User: The target is a phage portal protein from Paenibacillaceae: MSMKMFFADNAVQAEPQDVVVSDRFLDASGRPAAWKLRAISEELNEEIRGASTKRTKGKGSSGVPELDYNAYLGRMVAACVVYPDLNDAELQQSYGVRGASAVVRKMLLAGEFANLAAKVQEINGFDRDVSEISDEVKN

The starting design is a 65-residue minibinder: SPEKAKLEFQIRLFQKALEKVKEKLEKAKGSEDIAQLEFDVKFLEKEIKYLKRQLKAAEEEEKQQ

Predicted complex (target, then binder):
Amino acid sequence: MSMKMFFADNAVQAEPQDVVVSDRFLDASGRPAAWKLRAISEELNEEIRGASTKRTKGKGSSGVPELDYNAYLGRMVAACVVYPDLNDAELQQSYGVRGASAVVRKMLLAGEFANLAAKVQEINGFDRDVSEISDEVKN
Amino acid sequence: SPEKAKLEFQIRLFQKALEKVKEKLEKAKGSEDIAQLEFDVKFLEKEIKYLKRQLKAAEEEEKQQ
């Protein structure tokens, strides 16, 4: 009874945020289309880290594990984009690539991608702690 | 503990990636390459800060037991 606030149905879910990532994708009214971004679970982030770990020495024996940073960055950013659907096959084909990470890098200018990645880190709270979050909750 | 060891491994993994990016930044030519690598340094530093916070929490939990 006392811990029901932690159950999945009772947890406050962060709604996706509307963010203008680029002014080069216009909606029907001619305004920059908003992207929808969300936080990911730590479980998914751990999966992305694992998928982005490679061995770069000693291929015939135990190699040294290394982070493939570009793969990690692209996968993390792509996992946080709810709209547009980066997994859409027609979207990817229109940019001549396969994969959500590849298509988002093709869609955006370098500065746009950097800003998106920075926003993704902010949404996921990577540099905030619990005491700062508590201070933001006011009566 | 297994959670602590996992976090320590992840921290070393990201720290090594950060050092590689910093080495590239030292050798970088052109303002666009430099700006990208500076962003990569900041991104990686935030990831490491997050992992270190998780490690500190795991270390505190271990001391309580």

How does it sit?

Advisor: Two binder helices form the interface. The first lies against the target's Pro65 to Leu67 strand, and the second covers target Tyr69, Tyr72, Gln121 and the loop around Phe126. All structures and binding effects here are computed predictions, not measurements.

User: Is Lys16→Met + Glu32→Lys + Glu47→Asp + Leu51→Tyr an improvement or a regression?

Advisor: On the second helix, Glu47 hydrogen-bonds to target Tyr72 and Gln121 and touches Phe126. Lys16 and Leu51 graze target Val64 and Arg49 respectively, while Glu32 has no steady partner. The prediction is a large regression, with no reliable placement. Aspartate may be too short for those hydrogen bonds, though any of the replacements could contribute.

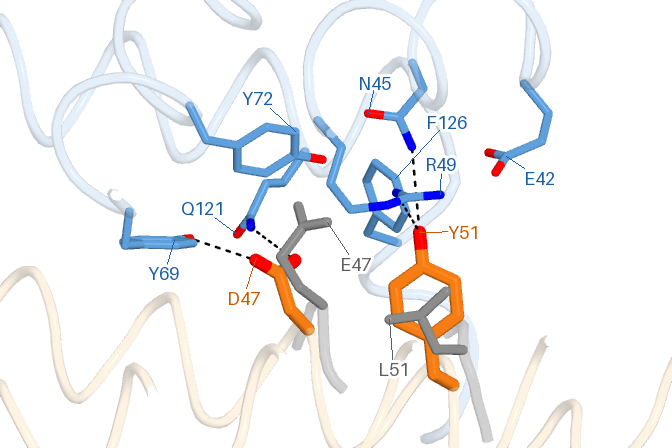
Glu47→Asp and Leu51→Tyr near target Arg49, Tyr72 and Gln121, with old side chains gray, new ones orange and target residues blue. Throughout, dashed lines are the polar contacts of just the one model drawn; some don't hold up in repeat predictions, and the text doesn't count them.

User: How would you categorise Phe14→Val + Lys49→Asn + Arg53→Tyr?

Advisor: Phe14, on the first helix, rests against target Arg49, Leu67 and Tyr72. Binder Arg53 hydrogen-bonds to target Arg128's backbone and touches Asp129; binder Lys49 lacks a lasting contact. The mutant is predicted to be strongly affinity-reducing, and its position is uncertain. Valine probably cannot fill the ring's space, and tyrosine may forfeit the backbone bond.

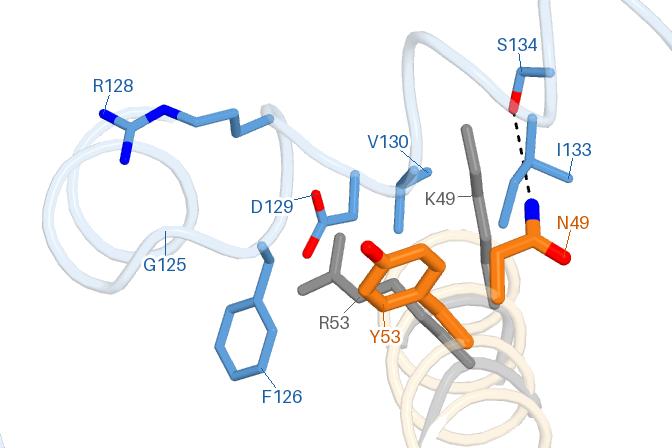
Arg53→Tyr and Lys49→Asn near target Phe126, Arg128 and Asp129.

User: Does Arg12→Met help, hurt or make no difference?

Advisor: Arg12, on the first helix, has no steady target contact. The predicted effect is neutral, so arginine stays. Methionine finds no partner either, suggesting this position lies outside the interface.

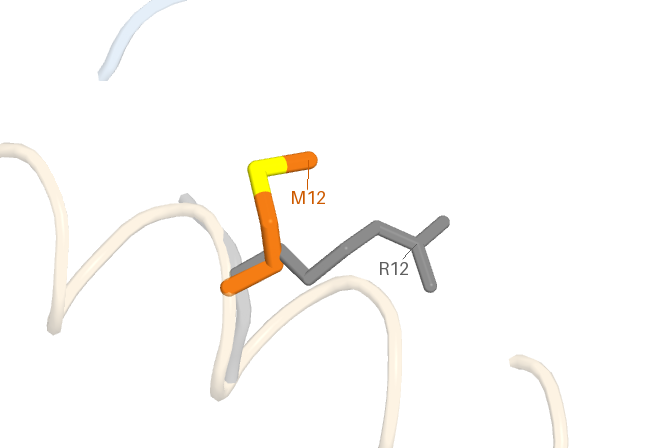
Arg12→Met, with no target residue close enough to draw.

User: Is Val21→Tyr predicted to improve on the working design?

Advisor: Val21, on the first helix, does not engage the target. Yes, this is a predicted improvement, and it becomes the working design. Tyr21 meets target Tyr69, probably because its larger ring spans a gap that valine cannot. Binder Gln10 also settles against target Arg49.

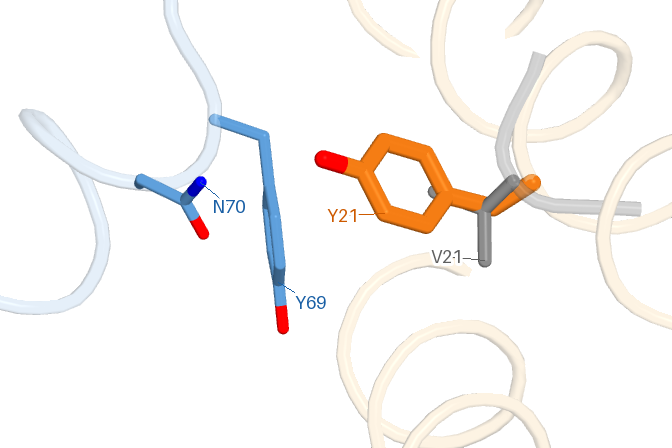
Val21→Tyr near target Tyr69 and Asn70.

User: Would adopting Phe43→Leu improve our binder?

Advisor: Phe43, on the second helix, nestles among target Tyr69, Tyr72, Leu73, Ala117 and Gln121, with its backbone hydrogen-bonded to Gln121. No, this is a major predicted setback, leaving no dependable pose. Leucine is hydrophobic too, so this pocket appears to need the ring's size and flat shape.

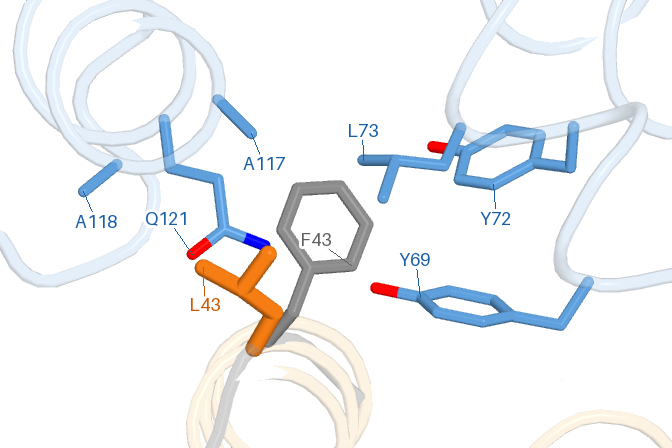
Phe43→Leu among target Tyr69, Tyr72, Leu73 and Gln121.

User: Would you expect Phe43→Met + Glu47→Met + Lys49→Ser to loosen the hold?

Advisor: Phe43 fills that pocket, Glu47 bonds to target Tyr72 and Gln121, and binder Lys49 now brushes target Asp127. Yes, the modelled hold loosens greatly. Met43 keeps only target Ala117 and Gln121, Met47 touches target Tyr72 and Phe126 without hydrogen bonds, and Ser49 has no partner. Thinner packing and lost polar bonds, including several elsewhere, probably both matter.

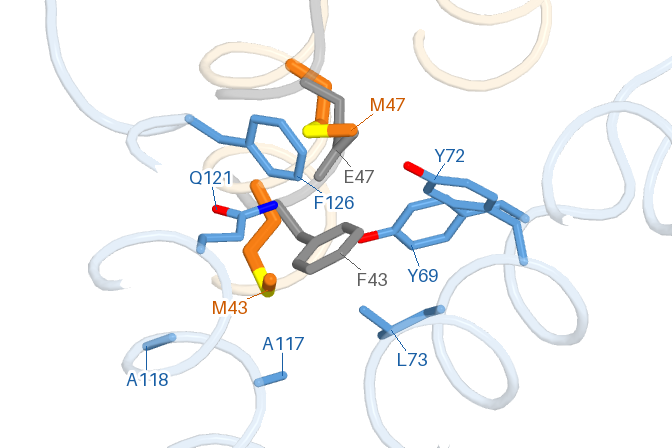
Phe43→Met and Glu47→Met near target Tyr72, Ala117, Gln121 and Phe126.

User: Is Phe14→Leu + Tyr21→Phe + Phe43→Asp an improvement or a regression?

Advisor: Phe14 leans on target Arg49, Leu67 and Tyr72, while Tyr21 and Phe43 share target Tyr69. A severe regression is predicted, with no trustworthy arrangement. Burying a negative charge in Phe43's pocket is a likely cause, though it is not isolated here.

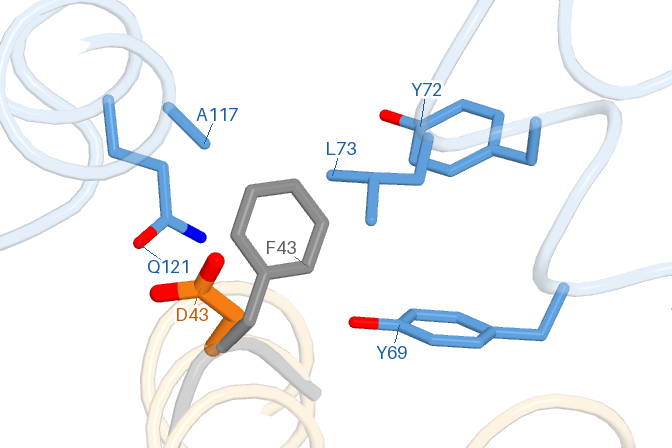
Phe43→Asp, laid onto the earlier design's pose, near target Tyr69, Tyr72 and Leu73.

User: Categorise Phe14→Tyr + Phe39→Lys + Phe43→Leu + Lys46→Gln by its effect on affinity.

Advisor: Phe14 and Phe43 both touch target Tyr72, Phe39 covers target Ala114 and Ala117, and Lys46 forms a salt bridge with target Asp127. It is computed to be sharply affinity-reducing, and no clear pose emerges. Leu43 is already damaging alone, and lysine probably suits the nonpolar alanine patch poorly.

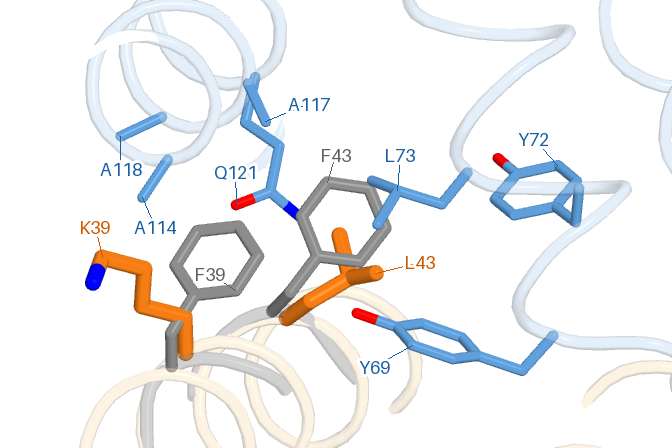
Phe43→Leu and Phe39→Lys, laid onto the earlier design's pose, near target Leu73, Ala114 and Ala117.

User: Rate Lys6→Asn + Leu13→Met + Phe39→Tyr + Glu47→Pro: helps, hurts or neutral?

Advisor: Lys6 pairs with target Glu46, and Leu13 lies across target Thr53 and Pro65 to Leu67. Phe39 covers the alanine patch, and Glu47 bonds to target Tyr72 and Gln121. It hurts predicted binding badly, leaving the placement unresolved. Proline cannot make glutamate's hydrogen bonds and may distort the second helix, but the other replacements could share the blame.

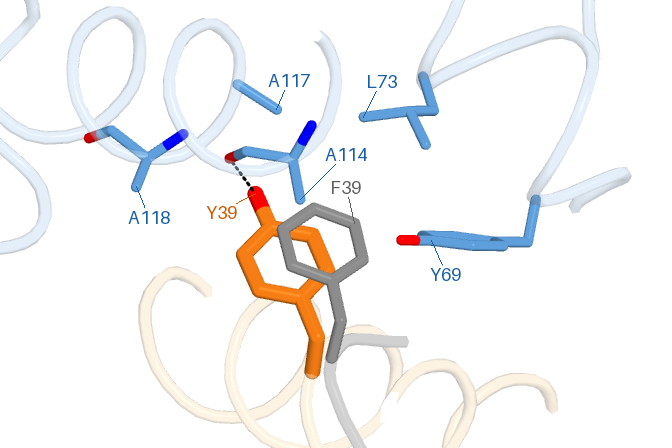
Phe39→Tyr near target Leu73, Ala114 and Ala117.

User: Is Lys6→Leu + Asp40→Tyr + Glu47→Leu predicted to beat the working design?

Advisor: Lys6 makes the salt bridge to target Glu46, while Asp40 and Glu47 hydrogen-bond to target Tyr69 and Tyr72 respectively. No, it is a long step backward in predicted binding, without a credible pose. Leucines cannot supply those polar links, and Tyr40 might crowd target Tyr69.

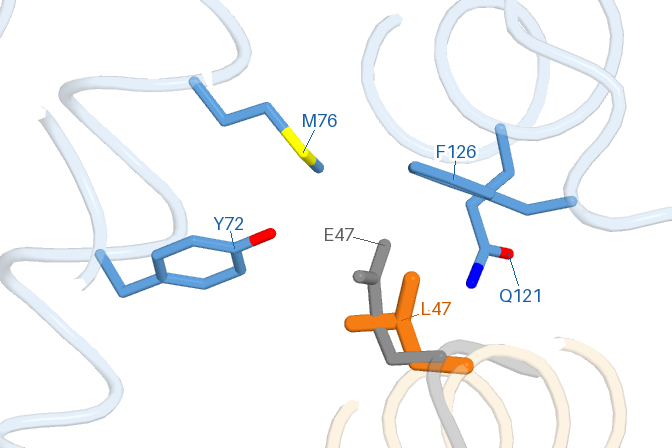
Glu47→Leu near target Tyr72, Gln121 and Phe126.

User: Would switching to Gln10→Glu + Lys16→Gln + Gln54→Leu improve our binder?

Advisor: Gln10 hydrogen-bonds to target Arg49, Lys16 skims target Val64, and Gln54, on the second helix, has no regular partner. Yes, predicted binding improves, and all three replacements carry forward. Glu10 forms a salt bridge with target Arg49, Gln16 grazes target Val64 to Leu67, and Leu54 lightly meets target Glu42. Binder Lys49 also gains a hydrogen bond to target Asp127's backbone. The new charge pair plausibly contributes, but its effect cannot be separated from the rest.

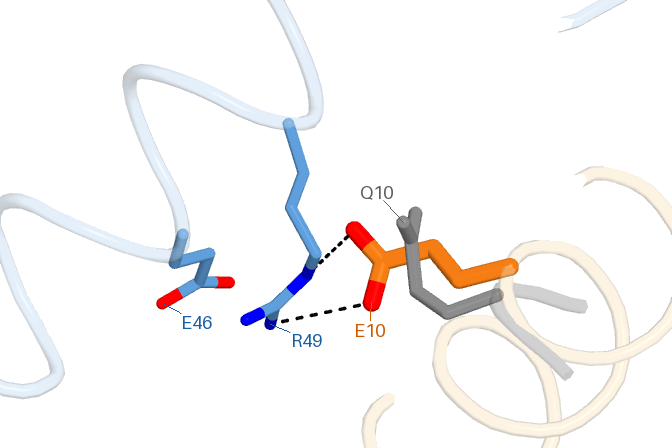
Gln10→Glu near target Glu46 and Arg49.

User: Would you expect Phe14→Leu + Lys46→Gln + Leu51→Asp to loosen the grip?

Advisor: Phe14 and Leu51 both press against target Arg49, while Lys46 touches target Gln121 and pairs with Asp127. Yes, the predicted grip is far looser. The binder shifts, putting Leu14 against target Ala51, Gln46 against target Asn87, and Asp51 in a salt bridge with target Arg75. These contacts apparently fail to make up for the original fit.

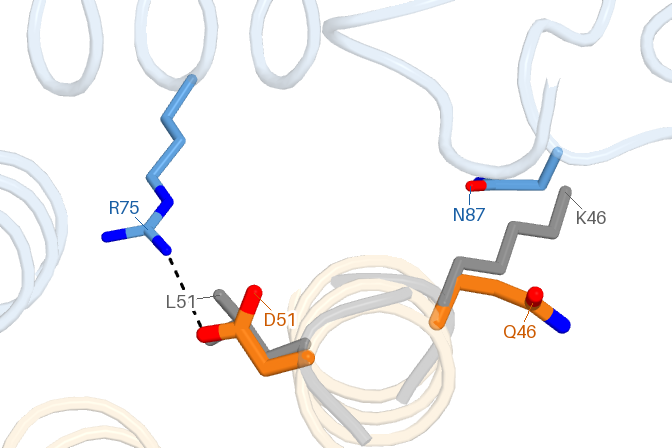
Lys46→Gln and Leu51→Asp near target Arg75 and Asn87, with the old binder laid onto the new pose.

User: Is Glu3→Arg + Leu37→Tyr + Asp40→Ala + Ala57→Thr an improvement or a regression?

Advisor: Of these, only Asp40 steadily engages the target, touching and hydrogen-bonding to its Tyr69. The mutant is a predicted improvement and becomes the working design. Ala40 still touches that ring without the bond, and the other three remain unengaged. The bond seems dispensable, but the contacts do not explain the gain.

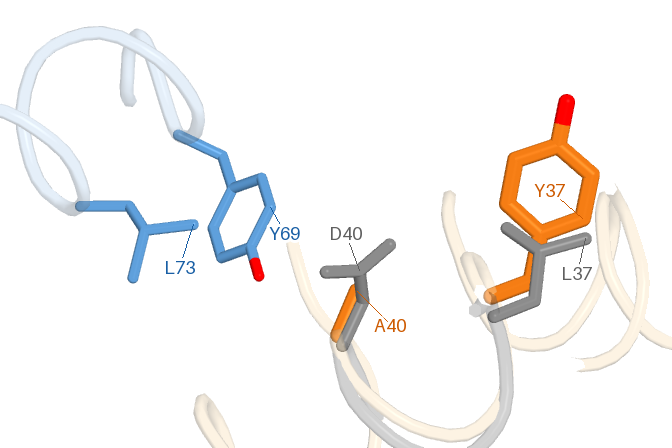
Asp40→Ala and Leu37→Tyr with target Tyr69 and Leu73.

User: How would you classify Phe9→Ile + Leu13→Tyr + Phe43→Trp + Glu47→Leu?

Advisor: Phe9 and Leu13 cover the target strand around Pro65, Phe43 occupies its pocket, and Glu47 bonds to target Tyr72 and Gln121. The prediction is heavily affinity-reducing. Trp43 keeps the pocket contacts, adding target Met76 and a hydrogen bond to Ala117's backbone. However, Ile9 disengages, Tyr13 retains only target Pro65, and Leu47 packs without hydrogen bonds. Those losses may outweigh anything the larger ring offers.

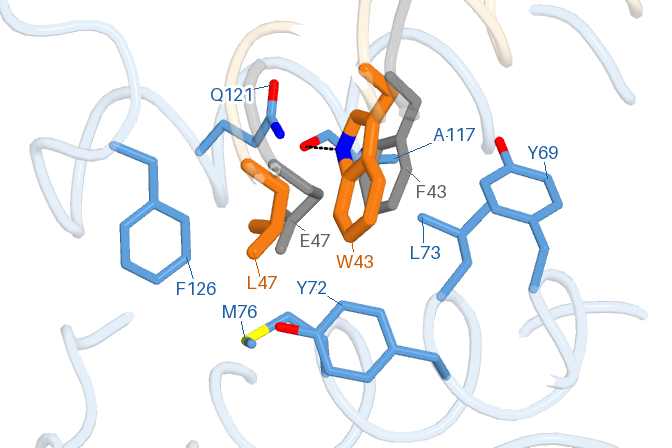
Phe43→Trp and Glu47→Leu near target Tyr72, Met76, Ala117 and Gln121.

User: Does Phe14→Tyr + Phe39→Val + Phe43→Arg + Glu47→Phe help, hurt or neither?

Advisor: The three phenylalanines cover a surface including target Leu67, Tyr72, Leu73 and Ala117, and Glu47 supplies its hydrogen bonds. It hurts modelled binding greatly, with no convincing pose. Charge in a largely nonpolar pocket and a nonpolar ring at a hydrogen-bonding site are both plausible causes.

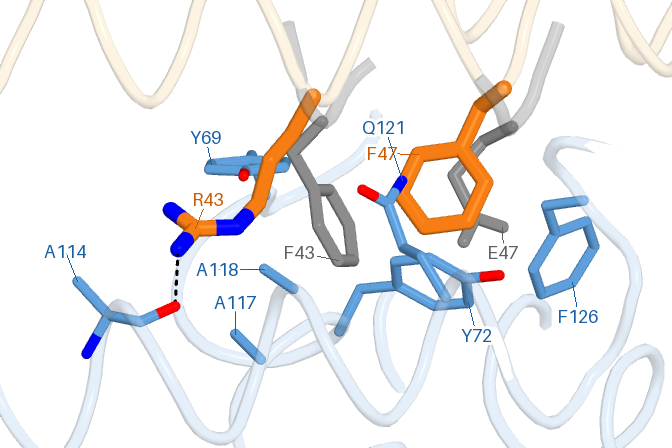
Phe43→Arg and Glu47→Phe near target Tyr69, Tyr72, Gln121 and Phe126.

User: Is Ala17→Leu predicted to be an improvement?

Advisor: Ala17, on the first helix, sits against target Leu67. No, it is a predicted step backward. Leu17 reaches target Tyr69 as well as Leu67, but binder Leu13 loses target Thr53, Glu66 and Leu67. The extra bulk probably props the helix away from the strand.

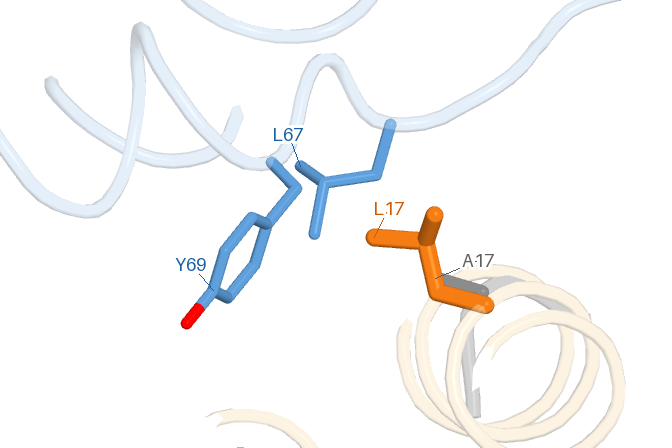
Ala17→Leu near target Leu67 and Tyr69.

User: Which design comes out best overall?

Advisor: The one carrying Glu3→Arg + Gln10→Glu + Lys16→Gln + Val21→Tyr + Leu37→Tyr + Asp40→Ala + Gln54→Leu + Ala57→Thr. It is predicted to bind far better than the start, with a confidently modelled interface.

Its sequence is: SPRKAKLEFEIRLFQQALEKYKEKLEKAKGSEDIAQYEFAVKFLEKEIKYLKRLLKTAEEEEKQQ

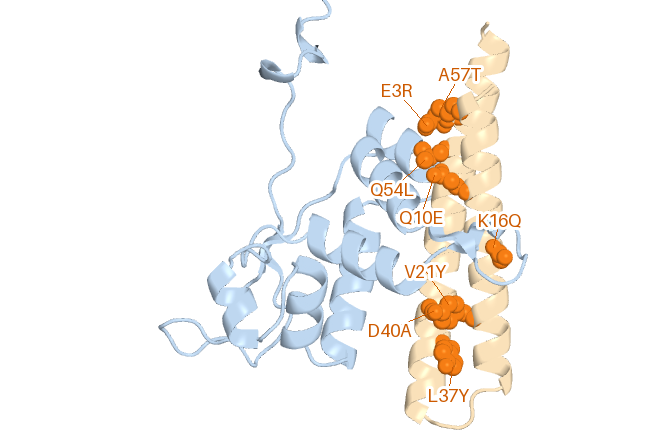
The final complex, with the target pale blue, the binder pale orange and side chains that differ from the start as orange spheres.

User: What does this target want from a binder?

Advisor: The predictions favor an aromatic core edged by polar bonds. Single replacements support Phe43 in the pocket of target Tyr69, Tyr72, Leu73 and Gln121, Tyr21 against target Tyr69, and a small Ala17 beside target Leu67.

Evidence from combined replacements is less certain. It favors Phe9, Leu13 and Phe14 along the target strand, Phe39 on the alanine patch, and Glu47 hydrogen-bonded to target Tyr72 and Gln121. At the edge, binder Lys6 and Glu10 complement target Glu46 and Arg49, binder Lys49 and Arg53 bond to the target loop's backbone, and alanine suffices at binder position 40.

The predictions argue against added bulk at binder position 17, smaller or charged side chains at 43 and, more tentatively, giving up Phe14 or Glu47.